Target, a DUF1652 domain-containing protein from Pseudomonas: MRNRVERMSLCSYVQAFFPMNFDVTLDRSDVNPDHRVLTVRDAVTHNTAVYEGPLLAIIDICSMGDIAARMCSQLAEQATGPRKSHLEMRQRA

Starting antibody Fv: VH: DVQLQQSGAELVRPGASVKLSCKASGYTFTYYPIHWVKQTPVHGLEWIGAIEIEEGLTAYSQKFKGKATKTADKSSSTAYMELRSLTSEDSAVYYCTIFVNGDDKRMYWGQGTLVTVSS VL: DIVMTQSPKSMSMSVGERVTLSCKASENILYALSWYQQKPEQSPKLLIYGASIRATGVPDRFTGSGSATDFTLTLSSVQAEDLADYYCGQNLRGEWTFGAGTKLELK

Predicted starting complex, target first:
């Protein structure tokens, strides 16, 4: 998974749900081949957020929008709190 | 180098449809979504939507759902946007653009296509 | 929708003057703000992204600042080639919205 980066077209699609200042990576899961690990890093604050979930949720525009909104909220909370340098959380409401 | 070449100006009648094109060169066409942006003097810049080329995934601003349809042809490296049921409010310059998120983040814009809807 | 409000609508400046343009978002957009320059009969050009990061090739007289809802673009010393329309735009959740723009004219 750590070295199993998704193809560029899907990574770029996912990045379009995030601000231009975010660095976005999408990796295949080591544990579940139907899952992906989405990591975003805010290049301004250096905070990170992580989501793991099924590929089908990521390629669905509505689900991906919800995932992105949740991850952006997590990064906003980190920007105002302590321990901003290390956060790995899977999120889905 | 990277270039987005858009189709020429259109003069169309109300109620008709128009299909605009955006031909990409200088990069791998499937790597980056194509975004479409409308510009009028009254409203300025308005995002219409985007298309992810490899899988054909589309997103639209709520305002443009039902008005605009985006497609792409991988073999010709060309993205298309069709506007239907045209009214004078659709008269605008339409841009295609990409955001390249490499080490050196860049945007590339087409030159724009003027659409004039008149009776 | 996140509404972007720009002010002023227009301004006239002399070469060498310091200019500050304002952009306000209707909700917290973190640092997800970009600034665009558009000269007459040209396509928009990305100047600033992430509220403060200059795009490649943008002169350092352009400075972006702000976060959350209040953002500014400052030109420390306006040049003749800076006469253009300036737009802010947000891209927080992948749907772009833009301000109405500020026209910068030479006095």
């Amino acid at each position: 998974m750590r070295n199993r980066v998704e193809r560029m077209s899907l990574c770029s699609y996912v990045q379009a749900f995030f601000p231009m200042n975010f660095d976005v990576t999408l990796d295949r899961s080591d544990v579940n081949p139907d899952h992906r690990v989405l990591t975003v890093r805010d290049a301004v604050t250096h905070n990170t957020a992580v989501y793991e979930g099924p590929l089908l949720a990521i390629i669905d525009i509505c689900s991906m929008g919800d995932i992105a909104a949740r991850m952006c909220s997590q990064l906003a909370e980190q920007a105002t709190g302590p321990r901003k340098s290390h956060l790995e959380m899977r999120q889905r409401a | 180098d990277v270039q987005l070449q858009q189709s020429g100006a259109e003069l169309v009648r109300p109620g008709a449809s128009v299909k605009l094109s955006c031909k990409a060169s200088g990069y791998t066409f499937t790597y980056y979504p194509i975004h479409w942006v409308k510009q009028t003097p009254v409203h300025g810049l308005e995002w219409i939507g985007a298309i992810e080329i490899e899988e054909g995934l589309t997103a639209y601003s709520q305002k443009f759902k039902g008005k605009a349809t985006k497609t792409a042809d991988k073999s010709s490296s060309t993205a298309y946007m069709e506007l239907r049921s045209l009214t004078s409010e659709d008269s605008a310059v339409y841009y295609c653009t990409i955001f390249v998120n490499g080490d050196d983040k860049r945007m590339y814009w087409g030159q724009g296509t003027l659409v004039t809807v008149s009776s | 929708d996140i509404v972007m409000t720009q002010s002023p609508k227009s301004m006239s400046m002399s070469v060498g003057e310091r200019v500050t343009l304002s952009c306000k978002a209707s909700e917290n957009i973190l640092y997800a703000l970009s600034w665009y320059q558009q000269k007459p009969e040209q396509s928009p050009k990305l100047l600033i992204y992430g509220a403060s990061i200059r795009a490649t090739g943008v002169p350092d007289r352009f400075t972006g600042s702000g976060s959350a809802t209040d953002f500014t673009l400052t030109l420390s010393s306006v040049q003749a080639e800076d006469l253009a329309d300036y737009y802010c735009g947000q891209n927080l959740r992948g749907e772009w919205t833009f301000g109405a723009g500020t026209k910068l004219e030479l006095k």

The site ran along the target's helix from Met8 to Phe17, through the loop carrying Pro19 and Met20, and onto a second helix around Cys72. The heavy chain covered the first helix, the light chain reached the second, and both met at Met20. At the edges, heavy Glu55 paired with the target's Arg7 and heavy Lys105 with its Asp23.

Numbering is sequential along each chain. Antibody residues are labelled heavy or light, and all others belong to the target. Every structure and outcome here was computed, and none was checked by experiment.

## Heavy K105D, light L30Y and light Y31N

The first design combined heavy K105D with light L30Y and Y31N, and the calculation strongly disfavored it. In the parent, heavy Lys105 formed a salt bridge with Asp23, light Leu30 lay against Cys72 and Ala76, and light Tyr31 covered Val44 and Thr45. The design could not be placed reliably. An aspartate facing Asp23 would be expected to repel it, but the blame could not be divided among the changes.

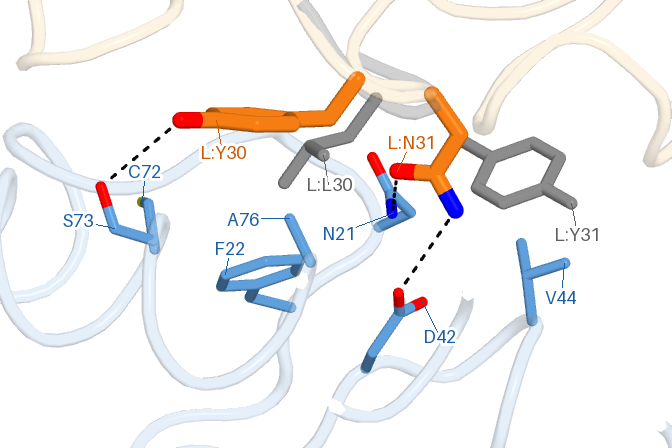
Light L30Y and Y31N near the target's Val44, Cys72 and Ala76, with old side chains gray, new ones orange and target residues blue. In every panel, a dashed line is a polar contact in that particular model; a bond that most other predictions lack is treated as absent in the text.

## Light Y49G

Light Y49G gave a large predicted loss. This framework tyrosine had rested on Met20 and Asn21, and without it no dependable pose emerged. Its ring probably formed one wall of the pocket around the methionine.

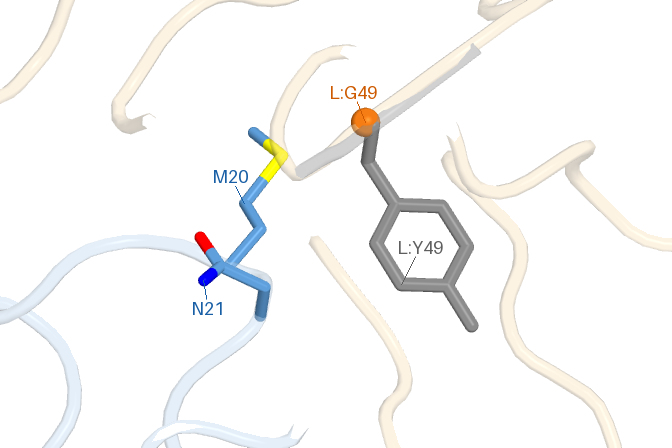
Light Y49G, laid onto the parent's pose, beside the target's Met20 and Asn21.

## Heavy Y31D

Heavy Y31D was predicted to be helpful and became the parent. Like the tyrosine, the aspartate in CDR-H1 touched Met8 and hydrogen-bonded to Ser12 through its backbone, so the contacts did not explain the gain. A small acidic residue may simply have suited this end of the helix, close to Arg7.

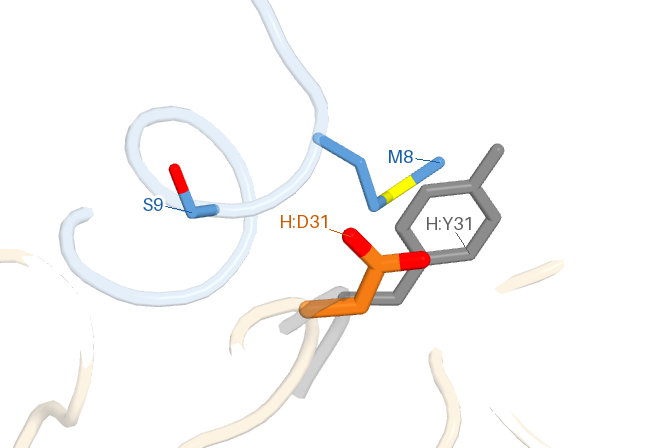
Heavy Y31D beside the target's Met8 and Ser9.

## Light L30G

Light L30G left the score about level, and the parent was kept. The leucine had touched Ala76, whereas glycine made no lasting contact, suggesting that this bit of CDR-L1 packing contributed little.

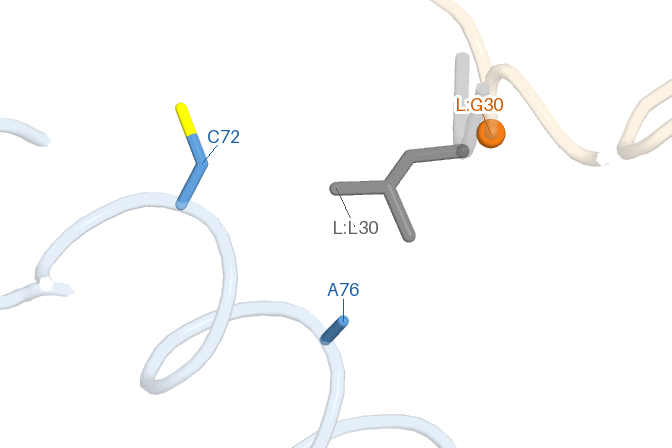
Light L30G near the target's Cys72 and Ala76.

## Heavy T30Y

Heavy T30Y was predicted to be harmless but no better, and was not retained. Threonine and tyrosine both only grazed Ser9. Heavy Glu54 picked up a salt bridge to Arg7 and a hydrogen bond to Ser9, with no net benefit.

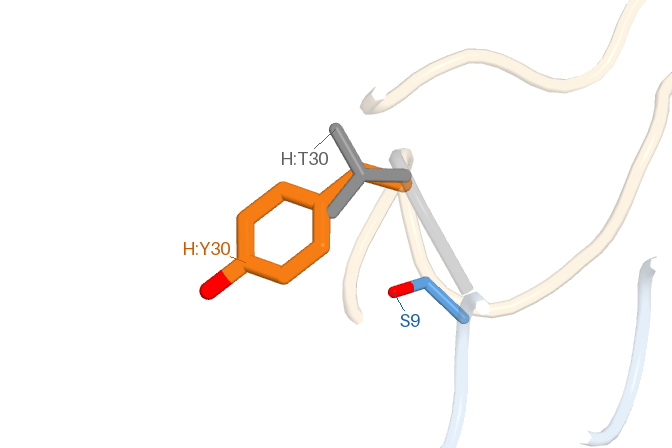
Heavy T30Y next to the target's Ser9.

## Heavy P33A, light L30G and light L92Y

With heavy P33A, light L30G and light L92Y together, the modelled interaction got stronger, and this design became the parent. Heavy Ala33 stayed against Ser12 and added a backbone hydrogen bond, plausibly through the amide hydrogen that proline lacks, while heavy Asp31 lost its own bond to Ser12. Nearby, heavy His35 reached Ala16 and heavy Glu52 bonded to Ser9.

In CDR-L3, light Leu92 had only skimmed the surface, but the tyrosine lay on Cys72 and hydrogen-bonded to its backbone. Since light L30G alone had been neutral, the other changes were the likelier contributors, though neither was isolated.

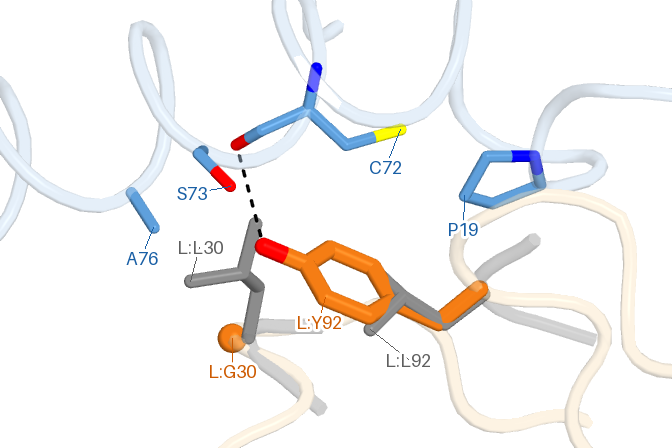
Light L92Y and L30G near the target's Pro19, Cys72, Ser73 and Ala76.

## Light G50M

The design carrying light G50M was far inferior by the score. The CDR-L2 glycine had sat just within reach of Asn21 and Val44, and the methionine version found no convincing pose. There was probably too little room for a long side chain.

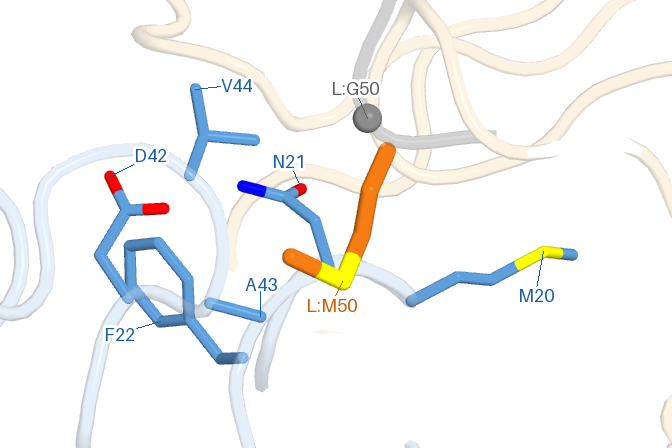
Light G50M, laid onto the parent's pose, among the target's Asn21, Asp42 and Val44.

## Heavy L57F

The calculation favored heavy L57F, which was carried forward. The CDR-H2 leucine had contacted Tyr13 and Ile59; phenylalanine kept both and extended to Leu10. The broader ring seemed to cover this hydrophobic patch more fully. Heavy Ala33 also settled against Tyr13, and heavy Glu55 against Arg7.

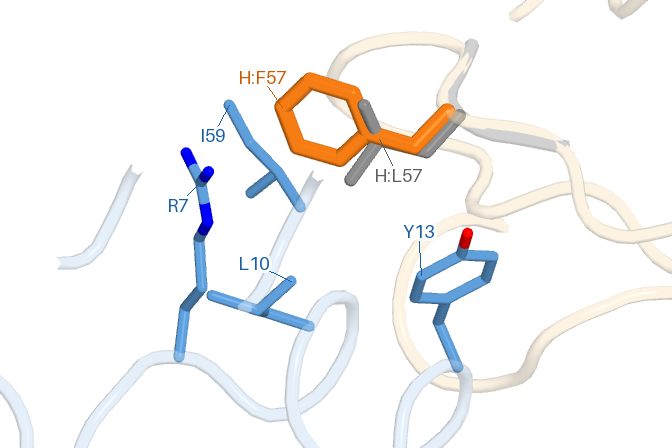
Heavy L57F with the target's Leu10, Tyr13 and Ile59.

## Heavy E52P

Heavy E52P made the modelled interaction much weaker. Proline still touched Ser9 and Tyr13 but could not reproduce the glutamate's hydrogen bond to Ser9. Neighboring contacts shifted too: heavy His35 left Ala16, and heavy Tyr32 moved from Met8 to Ser12. Both the missing bond and a constrained CDR-H2 backbone may have mattered.

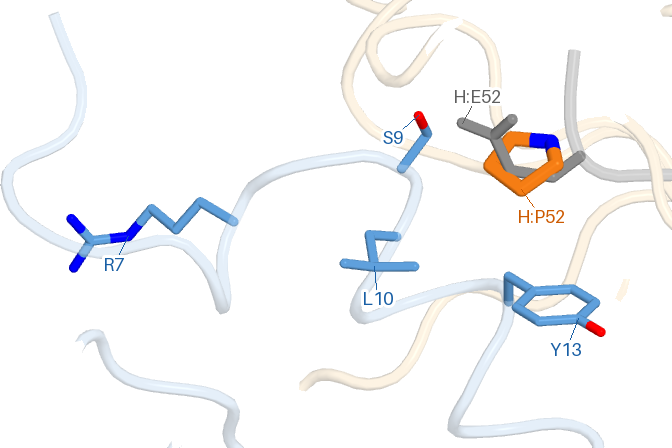
Heavy E52P beside the target's Ser9 and Tyr13.

## Heavy D31Y

Heavy D31Y, which restored the starting residue, was predicted to be very harmful. Either side chain touched Met8, so the contacts again offered no explanation. The preference for aspartate over tyrosine nevertheless held in two different parents.

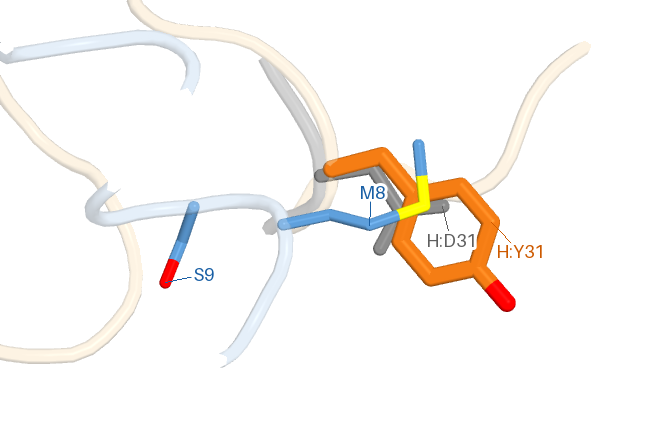
Heavy D31Y beside the target's Met8 and Ser9.

## Heavy E54T, heavy A59L and light Y92V

Combining heavy E54T and A59L with light Y92V produced a large predicted loss. Heavy Thr54 gained a hydrogen bond to Ser9. Heavy Ala59, however, had fitted against Tyr13, Phe17 and Ile61, whereas leucine met Ala16 and Phe17, and neighboring heavy Thr58 lost its backbone bond to Tyr13. Light Val92 touched Cys72 but had no hydroxyl to offer its backbone. Crowding at heavy 59 and the lost bond at light 92 were both plausible causes.

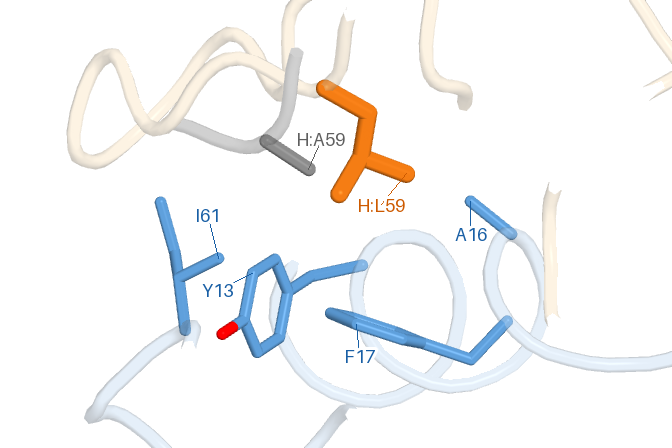
Heavy A59L among the target's Tyr13, Ala16, Phe17 and Ile61.

## Heavy Y32V, heavy A33R and light G50E

Heavy Y32V, heavy A33R and light G50E were heavily disfavored as a set, and the complex could not be modelled with confidence. Heavy Tyr32 had contacted Met8, and heavy Ala33 had sat close to Ser12 and Tyr13, where arginine might not fit. Glutamate at light 50 put bulk, and a negative charge near Asp42, where methionine had already fared poorly. Any of these could have been responsible.

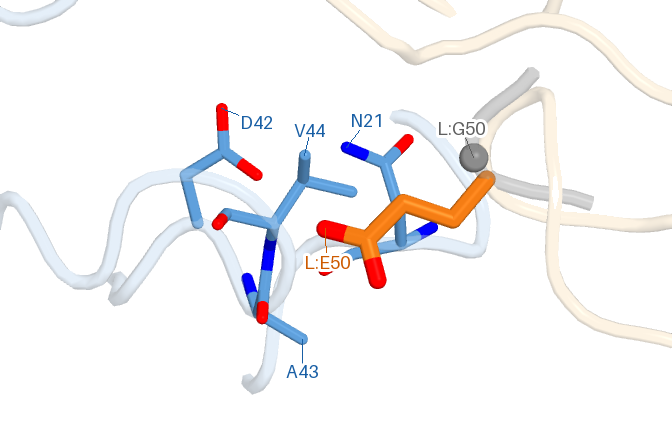
Light G50E, laid onto the parent's pose, near the target's Asn21, Asp42 and Val44.

## Heavy E54N and E55Y

The pair heavy E54N and E55Y scored far below the parent. Both new side chains touched Arg7, and the tyrosine also reached Leu10 and hydrogen-bonded to Glu6, but the salt bridge from heavy Glu55 to Arg7 was gone. Contacts with Gln15, Phe17 and Val44 lapsed elsewhere. Neutral residues apparently could not replace the acidic pair beside this arginine.

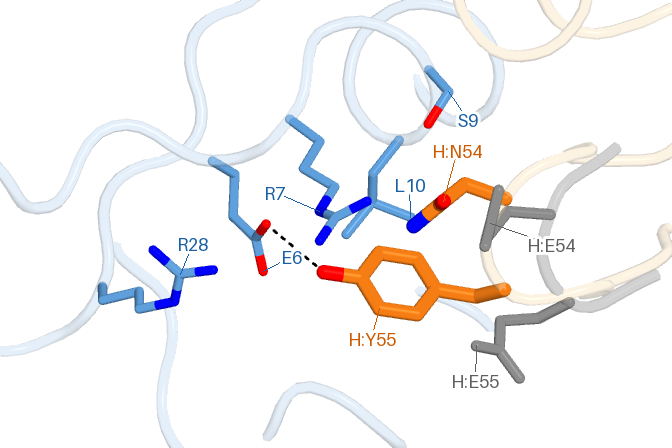
Heavy E54N and E55Y around the target's Glu6, Arg7 and Leu10.

## Light S34M

Light S34M was strongly disfavored by the calculation. The serine had hardly reached Met20, and methionine packed directly against it. Yet light Tyr36 lost Met20, and light Tyr31 came away from Val44 and Thr45, suggesting that the added bulk overfilled the pocket.

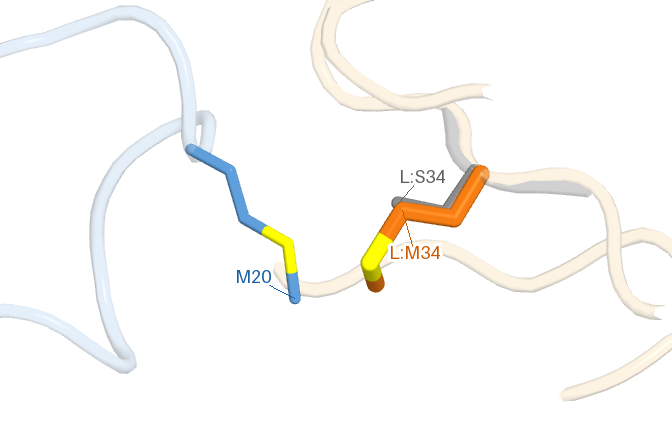
Light S34M at the target's Met20, with the parent laid onto the new pose.

## Heavy T58I and light G94E

With heavy T58I and light G94E, the modelled interaction weakened sharply. Heavy 58 kept its backbone bond to Tyr13. Light Glu94 pressed against Phe17 and Gly65 but lost the main-chain hydrogen bond that glycine had made with Phe17. A charged side chain in this tight, nonpolar spot was the likelier culprit, although it was not tested alone.

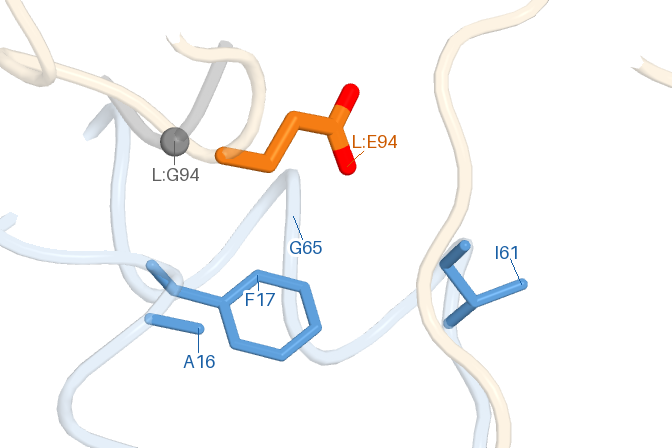
Light G94E beside the target's Phe17 and Gly65.

## Heavy D31T, heavy I51V and light G50R

Heavy D31T and I51V, together with light G50R, were predicted to do considerable harm. Heavy Thr31 kept Met8 and added a backbone bond to Ser9, while heavy Val51 gave up a marginal contact with Tyr13. Light Arg50 lay on Asn21 and Val44 and formed a salt bridge with Asp42, but heavy Glu55 lost its bridge to Arg7. The result fitted a preference for heavy Asp31 and light Gly50 without separating their effects.

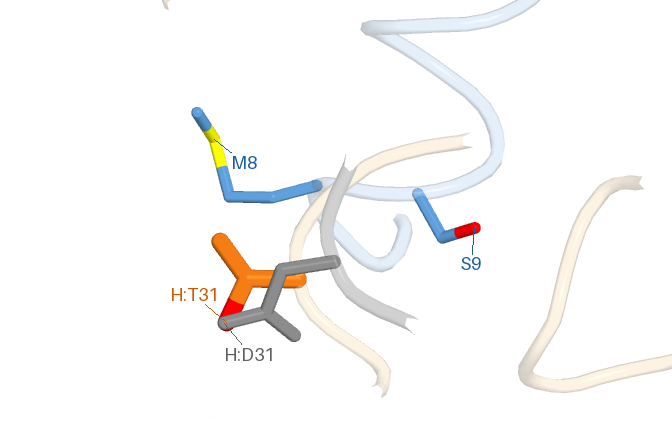
Heavy D31T beside the target's Met8 and Ser9.

## Light A32G and R93A

Light A32G and R93A brought a predicted gain, and both were kept. Glycine at light 32 loosened the contact with Pro19. Light Arg93 had lain across Ala69 and Cys72; alanine instead nestled against Ala68 and Ala69 and made a main-chain hydrogen bond with Phe17. Light Tyr92 added a bond to the Ser73 backbone, and the light chain reached Ala79 and Thr80. The smaller residues may jointly have let it sit closer to this helix.

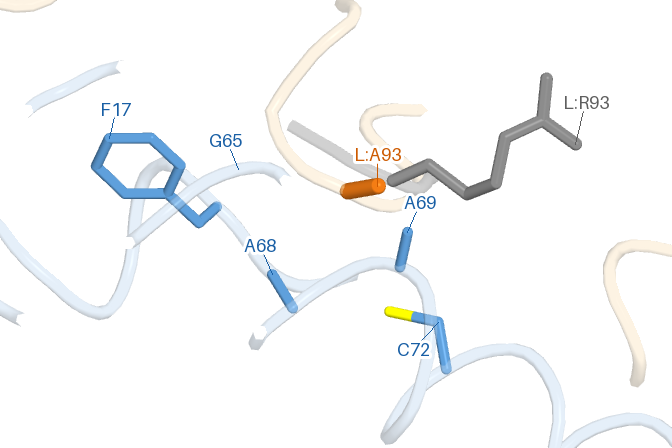
Light R93A near the target's Phe17, Ala68, Ala69 and Cys72.

## The resulting antibody

That last design was the best of the run, far superior to the start by the score and with a confidently modelled interface. It carried heavy Y31D, P33A and L57F, and light L30G, A32G, L92Y and R93A.

Final Fv: VH: DVQLQQSGAELVRPGASVKLSCKASGYTFTDYAIHWVKQTPVHGLEWIGAIEIEEGFTAYSQKFKGKATKTADKSSSTAYMELRSLTSEDSAVYYCTIFVNGDDKRMYWGQGTLVTVSS VL: DIVMTQSPKSMSMSVGERVTLSCKASENIGYGLSWYQQKPEQSPKLLIYGASIRATGVPDRFTGSGSATDFTLTLSSVQAEDLADYYCGQNYAGEWTFGAGTKLELK

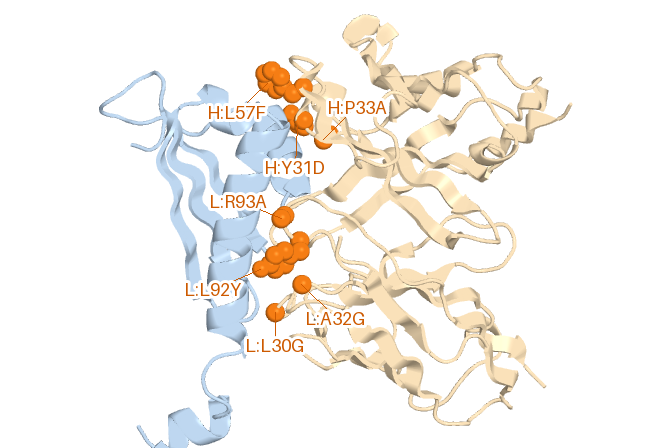
The final complex, with the target pale blue, the antibody pale orange and side chains that differ from the start as orange spheres.

## What the target wants

The predictions favored a hydrophobic enclosure for Met20, built from heavy Phe99 and Met107 and light Tyr36, Leu46, Tyr49 and Trp96. Of these, only light Tyr49 was tested, and removing its ring was very costly. Along the first helix they favored phenylalanine at heavy 57 over Leu10, Tyr13 and Ile59, aspartate at heavy 31, and glutamate at heavy 52 bonding to Ser9.

Less certainly, because the changes came in groups, they favored alanines at heavy 33 and 59, tyrosine at light 92 against Cys72 and Ser73, and small residues at light 93 and 94 whose main chain could meet Phe17. The same caution applied to keeping heavy Glu55 opposite Arg7 and heavy Lys105 opposite Asp23.

The things to avoid were bulk at light 34 and 50, proline at heavy 52 and tyrosine at heavy 31. Extra contacts often came with a predicted loss when established ones were displaced, so the calculation favored large side chains over open patches and small ones where the backbones came close.